The target was 5-formyltetrahydrofolate cyclo-ligase from Corynebacterium renale.

Target sequence: MDKSTLRSELRQLRATPRPLADATLSSHCANFIAELGMERPRVAAYVPLDGEPGGQALLPALRATGAELYLPVALPGDTLKWALDTGYLKPGYQGISEPDSQRLPSSLLETCDLVLVPSLGVGAQGHRLGQGGGFYDRTWAAIPTPPRAVAVVYSNEYPVDFNAEPHDMQVSGVITDEGVTLLEP

Starting nanobody, numbered sequentially along the chain: EVQLQASGGGLVQAGGSLRLSCAASGRTFDIFLMAWFRQAPGKEREFVTAIIWRFRWPSYTDSVKGRFTISRDNAKNTVYLEMNSLKPEDTAVYYCATALRKENKDYRDPDNIDYWGQGTQVTVSS

Modelled complex:
């Protein structure tokens, strides 16, 4: 399926709030972090926009793990930058909330033990369908040793069938409200 | 209870590659992770990499990220460590390690490891 058509269909399905699914998948994200076997693992995550998986439940669940959390800072036409989560967010580019802390380079991801990425869908082979802004794809392409990433989607958004492109990032796992699925490289 | 057999060490020139393997036997059902630690002369044993068994999720100490890859062979209770772009500072005895699940423990601390293999020497000449 064409990516633009699939994005429109998936966004339309997300228009109906899913607070129970948000709470459940947020718990799965927190449990996965706990299973890393580390004190204070370094975790890059995201700030859910309206309708994104995890909703308002995600960040509280991640903060409760004790992980050192880094959240994205989007700048127009650029790769993603990162900032340490202090528990306080400020408005950012186009209303995307970001942490009120020092901005760090994209290469911070090379030091992370886990990266949770927002996605609209994931293909059976792990290709990530994003919102179309290209931030994550550009960021991964710019990092010499990109980290393994786990996509966070609702259960109906994995697997989805679409025409993946060579530059679409591939994820190493998928977390949904039904649980965690890890993908073989 | 769990026996670990490591192999694959040797002498290699800087920039070269080696592959280590570690086979687990005995009571392997409850393994939570398998790991590699290393000990250079005069230094304490330090964490290199681990793989969470159930999830096959790897972690790496910063100095080896992008150069080393840990992987698991599902059929053989075996992990591999592919070491590329080796540097003289990678010279050490490498120890395979495993741990059972423990709540609220950091497995990068060698005191939280349950079983150790025999070391295998890796020497990187300049």

All structures were computed rather than measured, as was every judgment that an edit strengthened, weakened or preserved binding.

## Design 1: F32L, F55Y, S59V

The first design combined F32L in CDR1 with F55Y and S59V in CDR2. In the starting nanobody, F32 rested against target G37, F55 lay on target F32, E35 and L182, and S59 grazed target M38. With these edits applied, binding was expected to persist essentially unchanged, and the starting nanobody remained the parent, the sequence on which further edits were made.

L32 had no stable partner, Y55 extended to target V180, and V59 settled against target M38. Binder R54 took over the salt bridge to target E35 from R101, while binder W57 lost touch with target L182. Gains and losses may have cancelled.

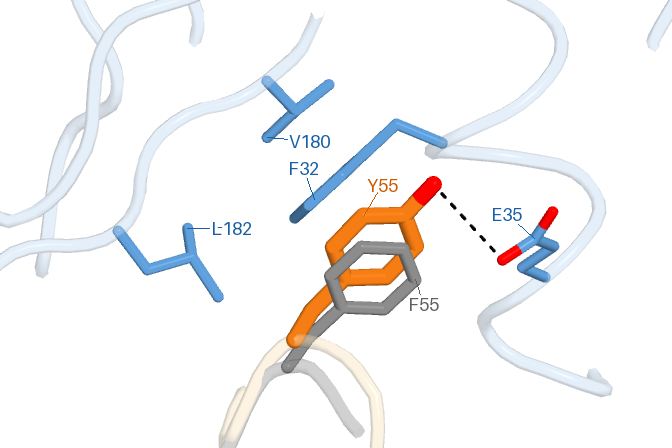
F55Y beside target F32, E35, V180 and L182, with the old side chain in gray, the new one in orange and the target's residues in blue. Here and below, any dashes link polar atoms that lie close in one sampled model; some don't hold up in repeat predictions, and the text doesn't count them.

## Design 2: L33N, A99I, Y107S

L33N in CDR1 and A99I in CDR3 altered residues with no lasting hold on the target. Y107S, also in CDR3, replaced a tyrosine that lay against target G37 and shared a backbone-to-backbone hydrogen bond with it. The computed reading was a loss in affinity, and the parent was kept.

The variant could not be placed reliably on the target, so its contacts were unknown. Serine retains the backbone groups for that hydrogen bond but offers little packing surface, and the other edits may have disturbed the support beneath the loops.

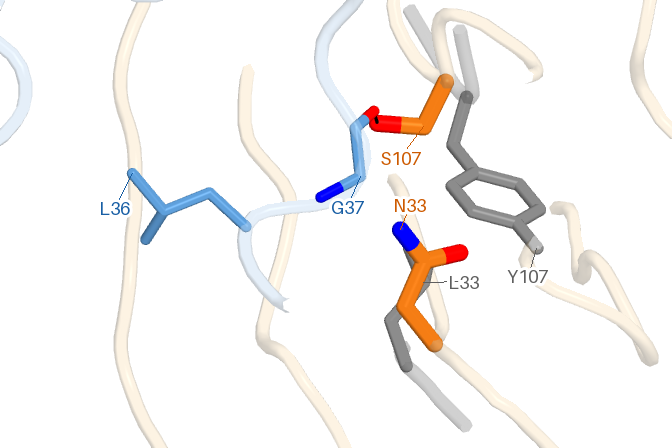
Y107S and L33N, shown with target L36 and G37.

## Design 3: I52R, F55L, D106R

I52R and F55L changed CDR2 residues that covered a target helix, I52 at L36 and F55 at F32 and E35, with F55 also reaching target L182. D106R changed a CDR3 aspartate that touched target M38 and E39 and hydrogen-bonded to the E39 backbone, despite their like charges. Modelled binding dropped steeply, and the edits were discarded.

No dependable bound arrangement emerged. Arginine at 106 might seem a better partner for a glutamate, but its side chain cannot accept a hydrogen bond as aspartate can. I52R also put a long, charged group against a leucine. Either could have contributed.

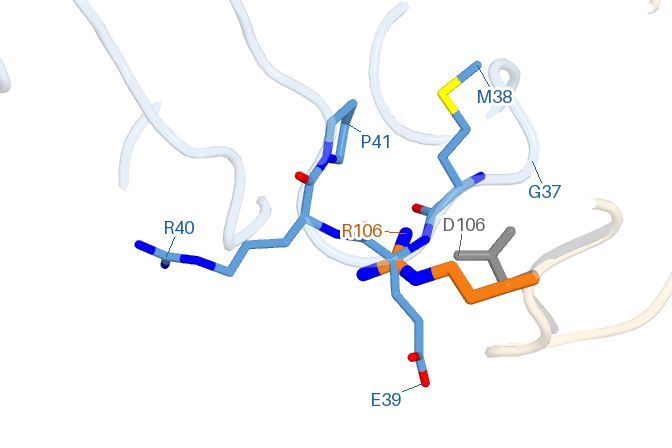
D106R laid onto the parent's pose, near target M38, E39 and R40.

## Design 4: S59I

S59I enlarged a small, polar CDR2 residue that only brushed target M38. The prediction flagged affinity as higher, and this design became the parent.

I59 lay against both L36 and M38 of the target, although the salt bridge from binder R101 to target E35 disappeared. A branched hydrocarbon suits leucine and methionine, and covering them probably outweighed the lost ion pair.

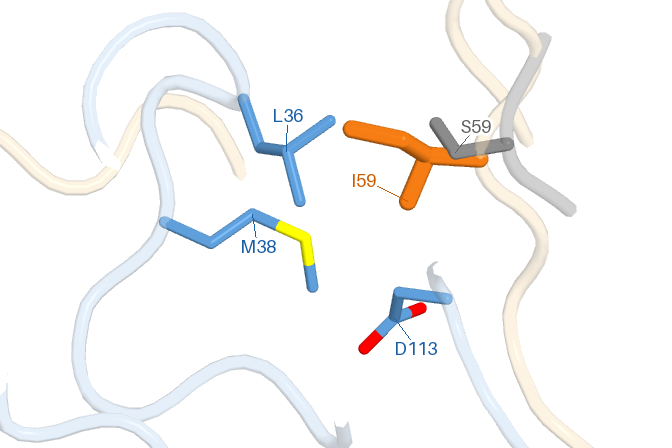
S59I with target L36, M38 and D113.

## Design 5: I52H, F55L, W57L

I52H, F55L and W57L all fell in CDR2. I52 had touched target L36, and F55 target F32, E35 and L182. W57 had nestled among target F32, L36, L114, R148, V150 and S172, with a hydrogen bond to the backbone of target D113. The variant was classed by the model as strongly affinity-lowering and was not carried forward.

Its position on the target was uncertain. Leucine has neither the broad ring of tryptophan nor its side-chain hydrogen-bond donor, which made W57L a plausible cause, though its effect could not be separated from the others.

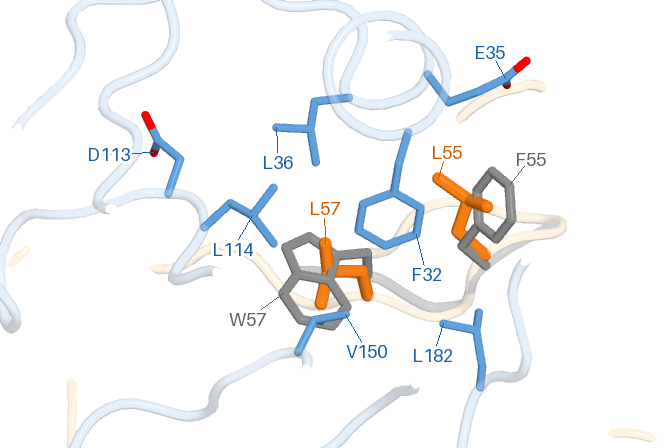
W57L and F55L among target F32, L36, D113, L114 and V150.

## Design 6: F32K, W57M

F32K put a charge in place of the binder ring next to target G37. W57M put a flexible chain in place of the indole lodged between the target's helix and its strand residues L114 and V150. With both applied, binding was expected to weaken greatly, so the parent stood.

The model found no trustworthy docking. Methionine preserved the nonpolar character of position 57, which hinted that shape or hydrogen bonding also mattered there, but the lysine could have shared the blame.

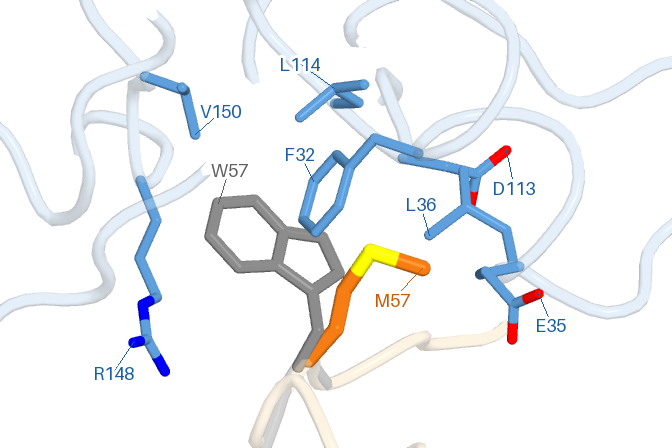
W57M superimposed on the parent's pose, with target F32, L36, D113, L114 and R148.

## Design 7: F55L, K105R, Y107I

F55L trimmed the side chain lying on target F32, E35 and L182. In CDR3, K105R replaced a lysine that skimmed target G37 and M38, and Y107I replaced the tyrosine held against target G37. The computed verdict was a gain in affinity, and all three edits passed into the new parent.

L55 kept target F32 and E35 but released L182, R105 stayed at the margin, and binder R54 formed a salt bridge with target E35. I107 preserved the backbone hydrogen bond and packing at target G37 while adding M38. The added packing or the salt bridge may have helped, though no edit was isolated. Leucine was evidently acceptable at 55, making it a less likely cause of the losses in designs 3 and 5.

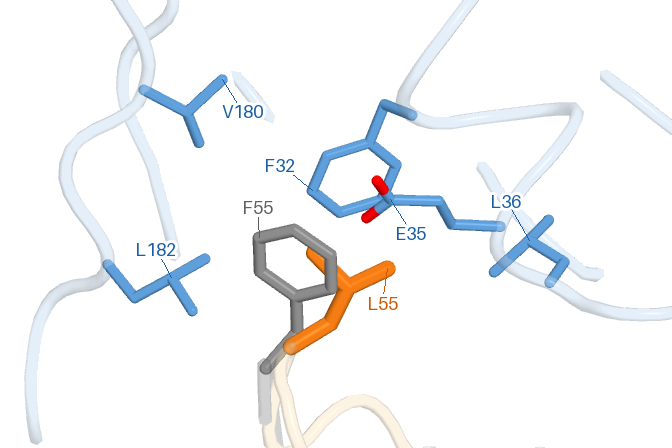
F55L with target F32, E35, L36, V180 and L182.

## Design 8: K102V

K102V removed a positive charge from a CDR3 position that scarcely reached target A34. Binding held steady in the model, and the parent was retained.

V102 made only glancing contact with target G37. Neither side chain engaged much of the target, so probably little was at stake.

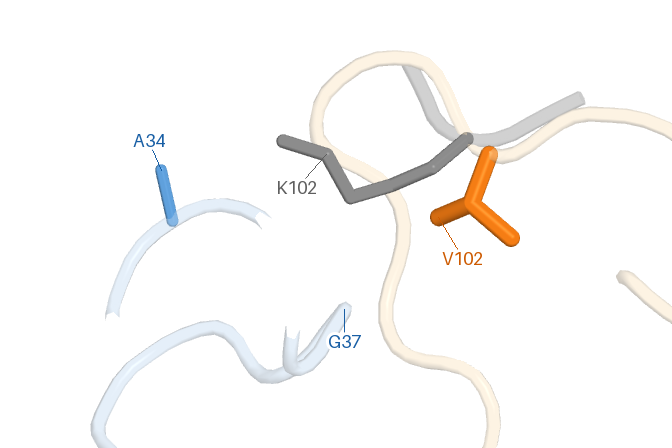
K102V near target A34 and G37.

## Design 9: W57M

W57M was now made alone, removing the ring that met target F32, L36, L114, R148, V150 and S172 and bonded to the D113 backbone. Predicted affinity was marked sharply down, and the tryptophan stayed.

No credible complex was obtained, and this time a single edit was responsible. A rigid, flat indole can cover several side chains while aiming its NH at a backbone carbonyl. Methionine presumably failed because it reproduced neither the shape nor the hydrogen bond.

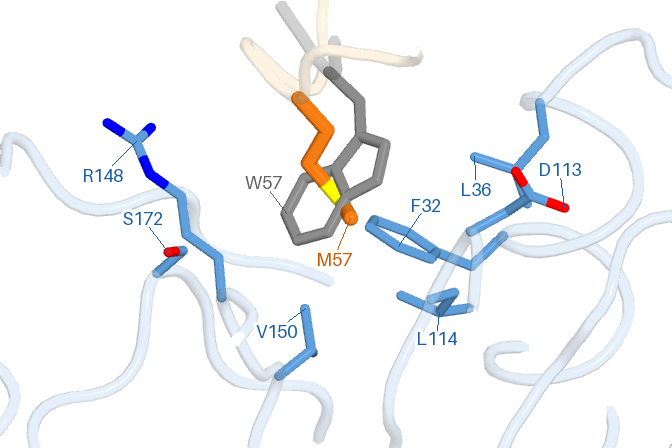
W57M amid target F32, L36, D113, L114, R148, V150 and S172.

## Design 10: F32H, W53V, R54K

F32H changed the CDR1 ring beside target G37. In CDR2, W53V replaced a residue with no persistent target contact, and R54K replaced the arginine paired with target E35. The variant was classed as affinity-enhancing in the prediction and became the parent.

H32 and K54 only grazed target E35, and V53 still had no regular partner. The contacts did not explain the improvement, and no single edit could be credited.

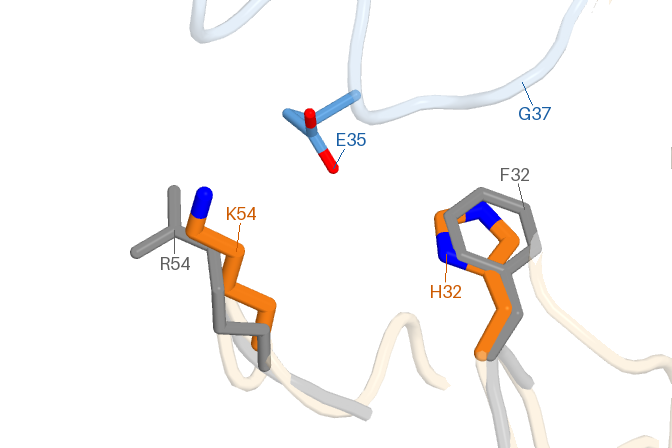
R54K and F32H with target E35 and G37.

## Design 11: I59V

I59V shortened by one carbon a side chain that, in this parent, leaned on target M38 and D113. With the edit applied, binding was expected to remain about the same, and isoleucine was kept.

V59 held on to target M38 alone. Elsewhere, binder D106 gained contact with that methionine, and binder R108 hydrogen-bonded to the backbone of target E39. Either branched side chain seemed able to cover M38, and the CDR3 adjustments may have offset the smaller size.

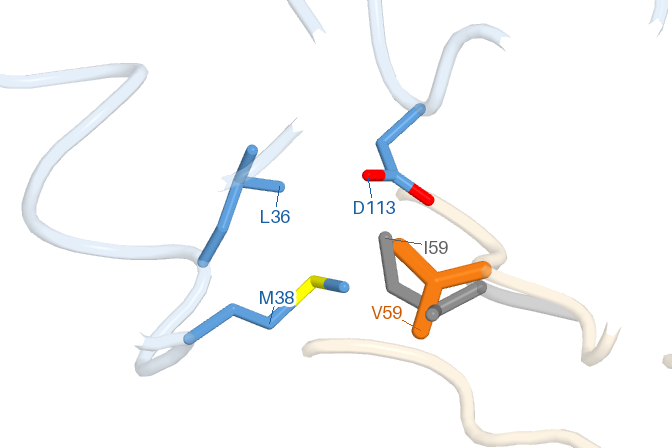
I59V beside target L36, M38 and D113.

## Design 12: H32Y, R105K

H32Y replaced a histidine in faint contact with target E35, while R105K restored the original lysine at a position just reaching target G37. The model's reading was a gain in affinity, and both edits were carried forward.

Y32 hydrogen-bonded to the backbone of target E35 and G37, whereas K105 remained peripheral. The tyrosine was therefore the likelier contributor, although it was not tested alone. Where a helix gives way to a loop, backbone groups often lack partners, and a hydroxyl on a long, rigid ring is well suited to reach them.

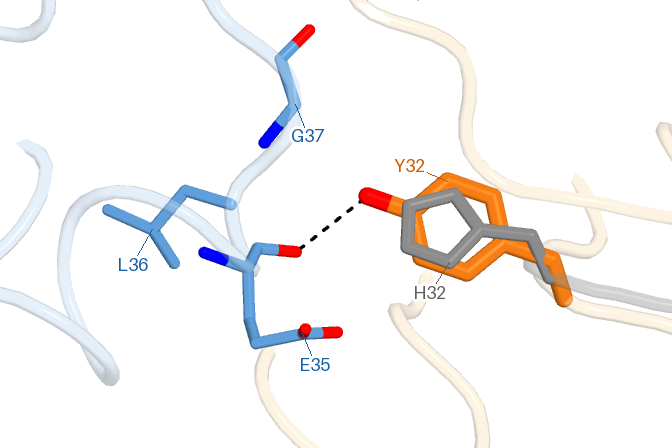
H32Y alongside target E35, L36 and G37.

## Design 13: I52F

I52F substituted an aromatic ring for the branched CDR2 side chain resting on target L36. Computed binding fell a long way, and the edit was rejected.

F52 still touched target L36, and binder K102 lost the contact it had by then made with target E35. These modest changes did not account for so large a drop. The bulkier ring may have fitted poorly and shifted neighboring loops, since hydrophobicity alone was apparently insufficient.

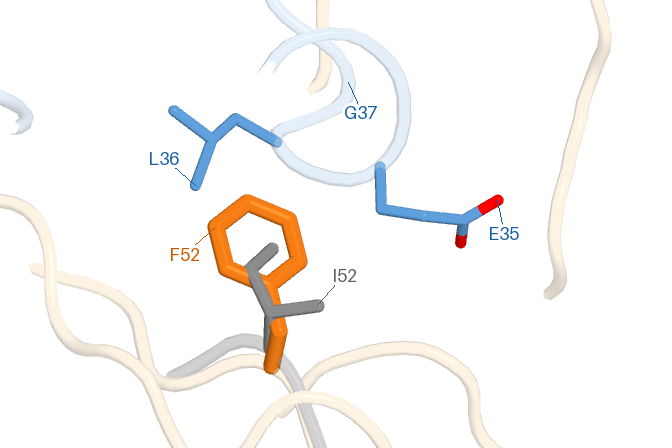
I52F with target E35, L36 and G37.

## Design 14: K102R

K102R kept the positive charge of a CDR3 lysine that lay against target E35. Predicted affinity registered as flat, and the parent was unchanged.

R102 made no sustained contact with the target. Together with the neutral valine substitution in design 8, this suggested that position 102 contributed little, even beside an acidic residue.

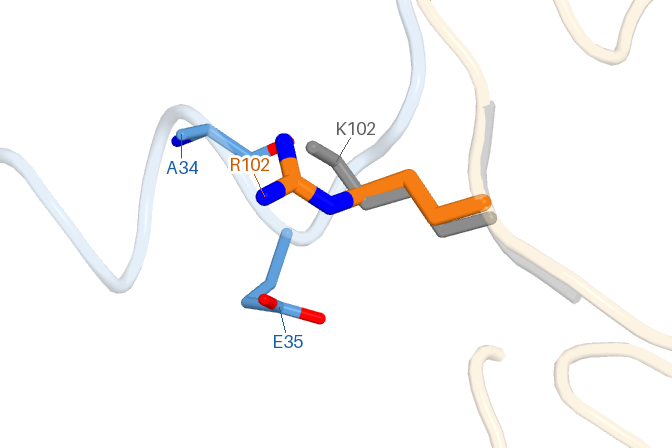
K102R near target A34 and E35.

## Design 15: K54F, W57Y, I59F

K54F, W57Y and I59F placed new aromatic side chains along CDR2. K54 had lightly touched target E35 and L182, W57 had filled its site beside target L36, L114 and V150 while bonding to the D113 backbone, and I59 had covered target L36 and M38. The variant was classed computationally as strongly affinity-lowering and was set aside.

Its binding mode was unresolved. Tyrosine can donate a hydrogen bond, but from a different position than tryptophan, and F59 may have crowded the adjoining surface. The three edits could not be weighed separately.

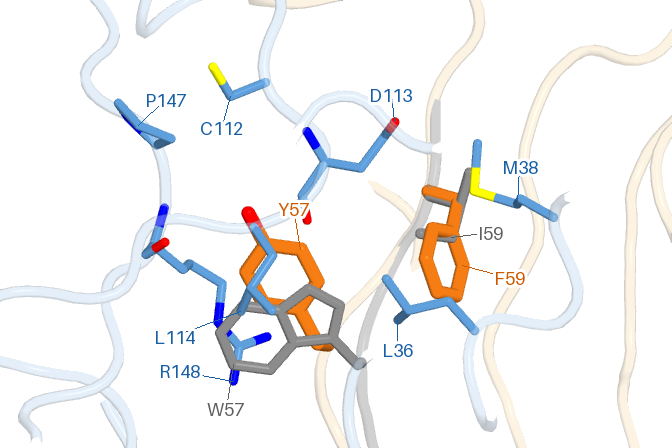
W57Y and I59F laid onto the parent's pose, with target L36, M38, D113, L114 and R148.

## The resulting nanobody

Design 12 was the best overall, with a confidently modelled interface and predicted binding far better than that of the starting nanobody. Its net edits were F32Y, W53V, R54K, F55L, S59I and Y107I.

Final sequence: EVQLQASGGGLVQAGGSLRLSCAASGRTFDIYLMAWFRQAPGKEREFVTAIIVKLRWPIYTDSVKGRFTISRDNAKNTVYLEMNSLKPEDTAVYYCATALRKENKDIRDPDNIDYWGQGTQVTVSS

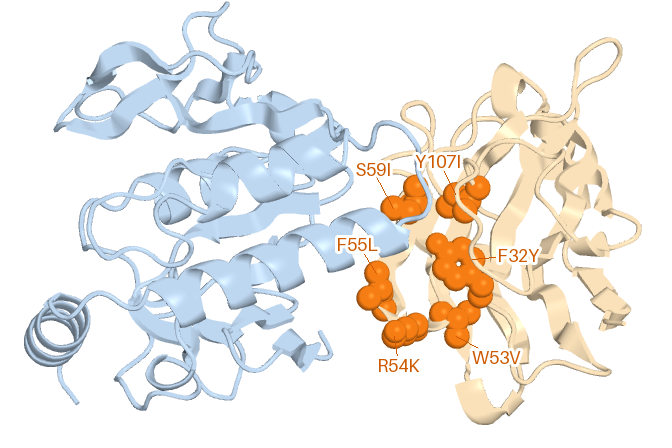
The whole final complex, with the target in pale blue, the binder in pale orange and the side chains that differ from the start as orange spheres.

## What the predictions favored

The predictions favored an interface built around binder W57, with its ring among target F32, L36, L114, R148, V150 and S172 and a hydrogen bond to the D113 backbone. Around it, they favored moderately sized nonpolar side chains: isoleucine at 52 against target L36, isoleucine or valine at 59 against target M38, and leucine at 55, where an aromatic ring was not required.

At the end of the target helix and in the following loop, the favored design recognized the backbone. Binder Y32 bonded to target E35 and G37, binder I107 to target G37 while also covering M38, and binder D106 to target E39. Salt bridges from binder R56 to target E184 and from binder D62 to target R42 were also present, but neither position was edited, so their value remained untested.

The clearest things to avoid were replacing W57 and putting phenylalanine at 52, since W57M and I52F each caused a large predicted loss alone. Charged or polar residues at 52, arginine at 106 and serine at 107 also appeared in poorer designs, though only alongside other edits. Position 102 tolerated both substitutions and rewarded neither. Overall, the predictions favored keeping the tryptophan and I52 intact while adding close nonpolar packing and hydrogen bonds to the target's backbone around them.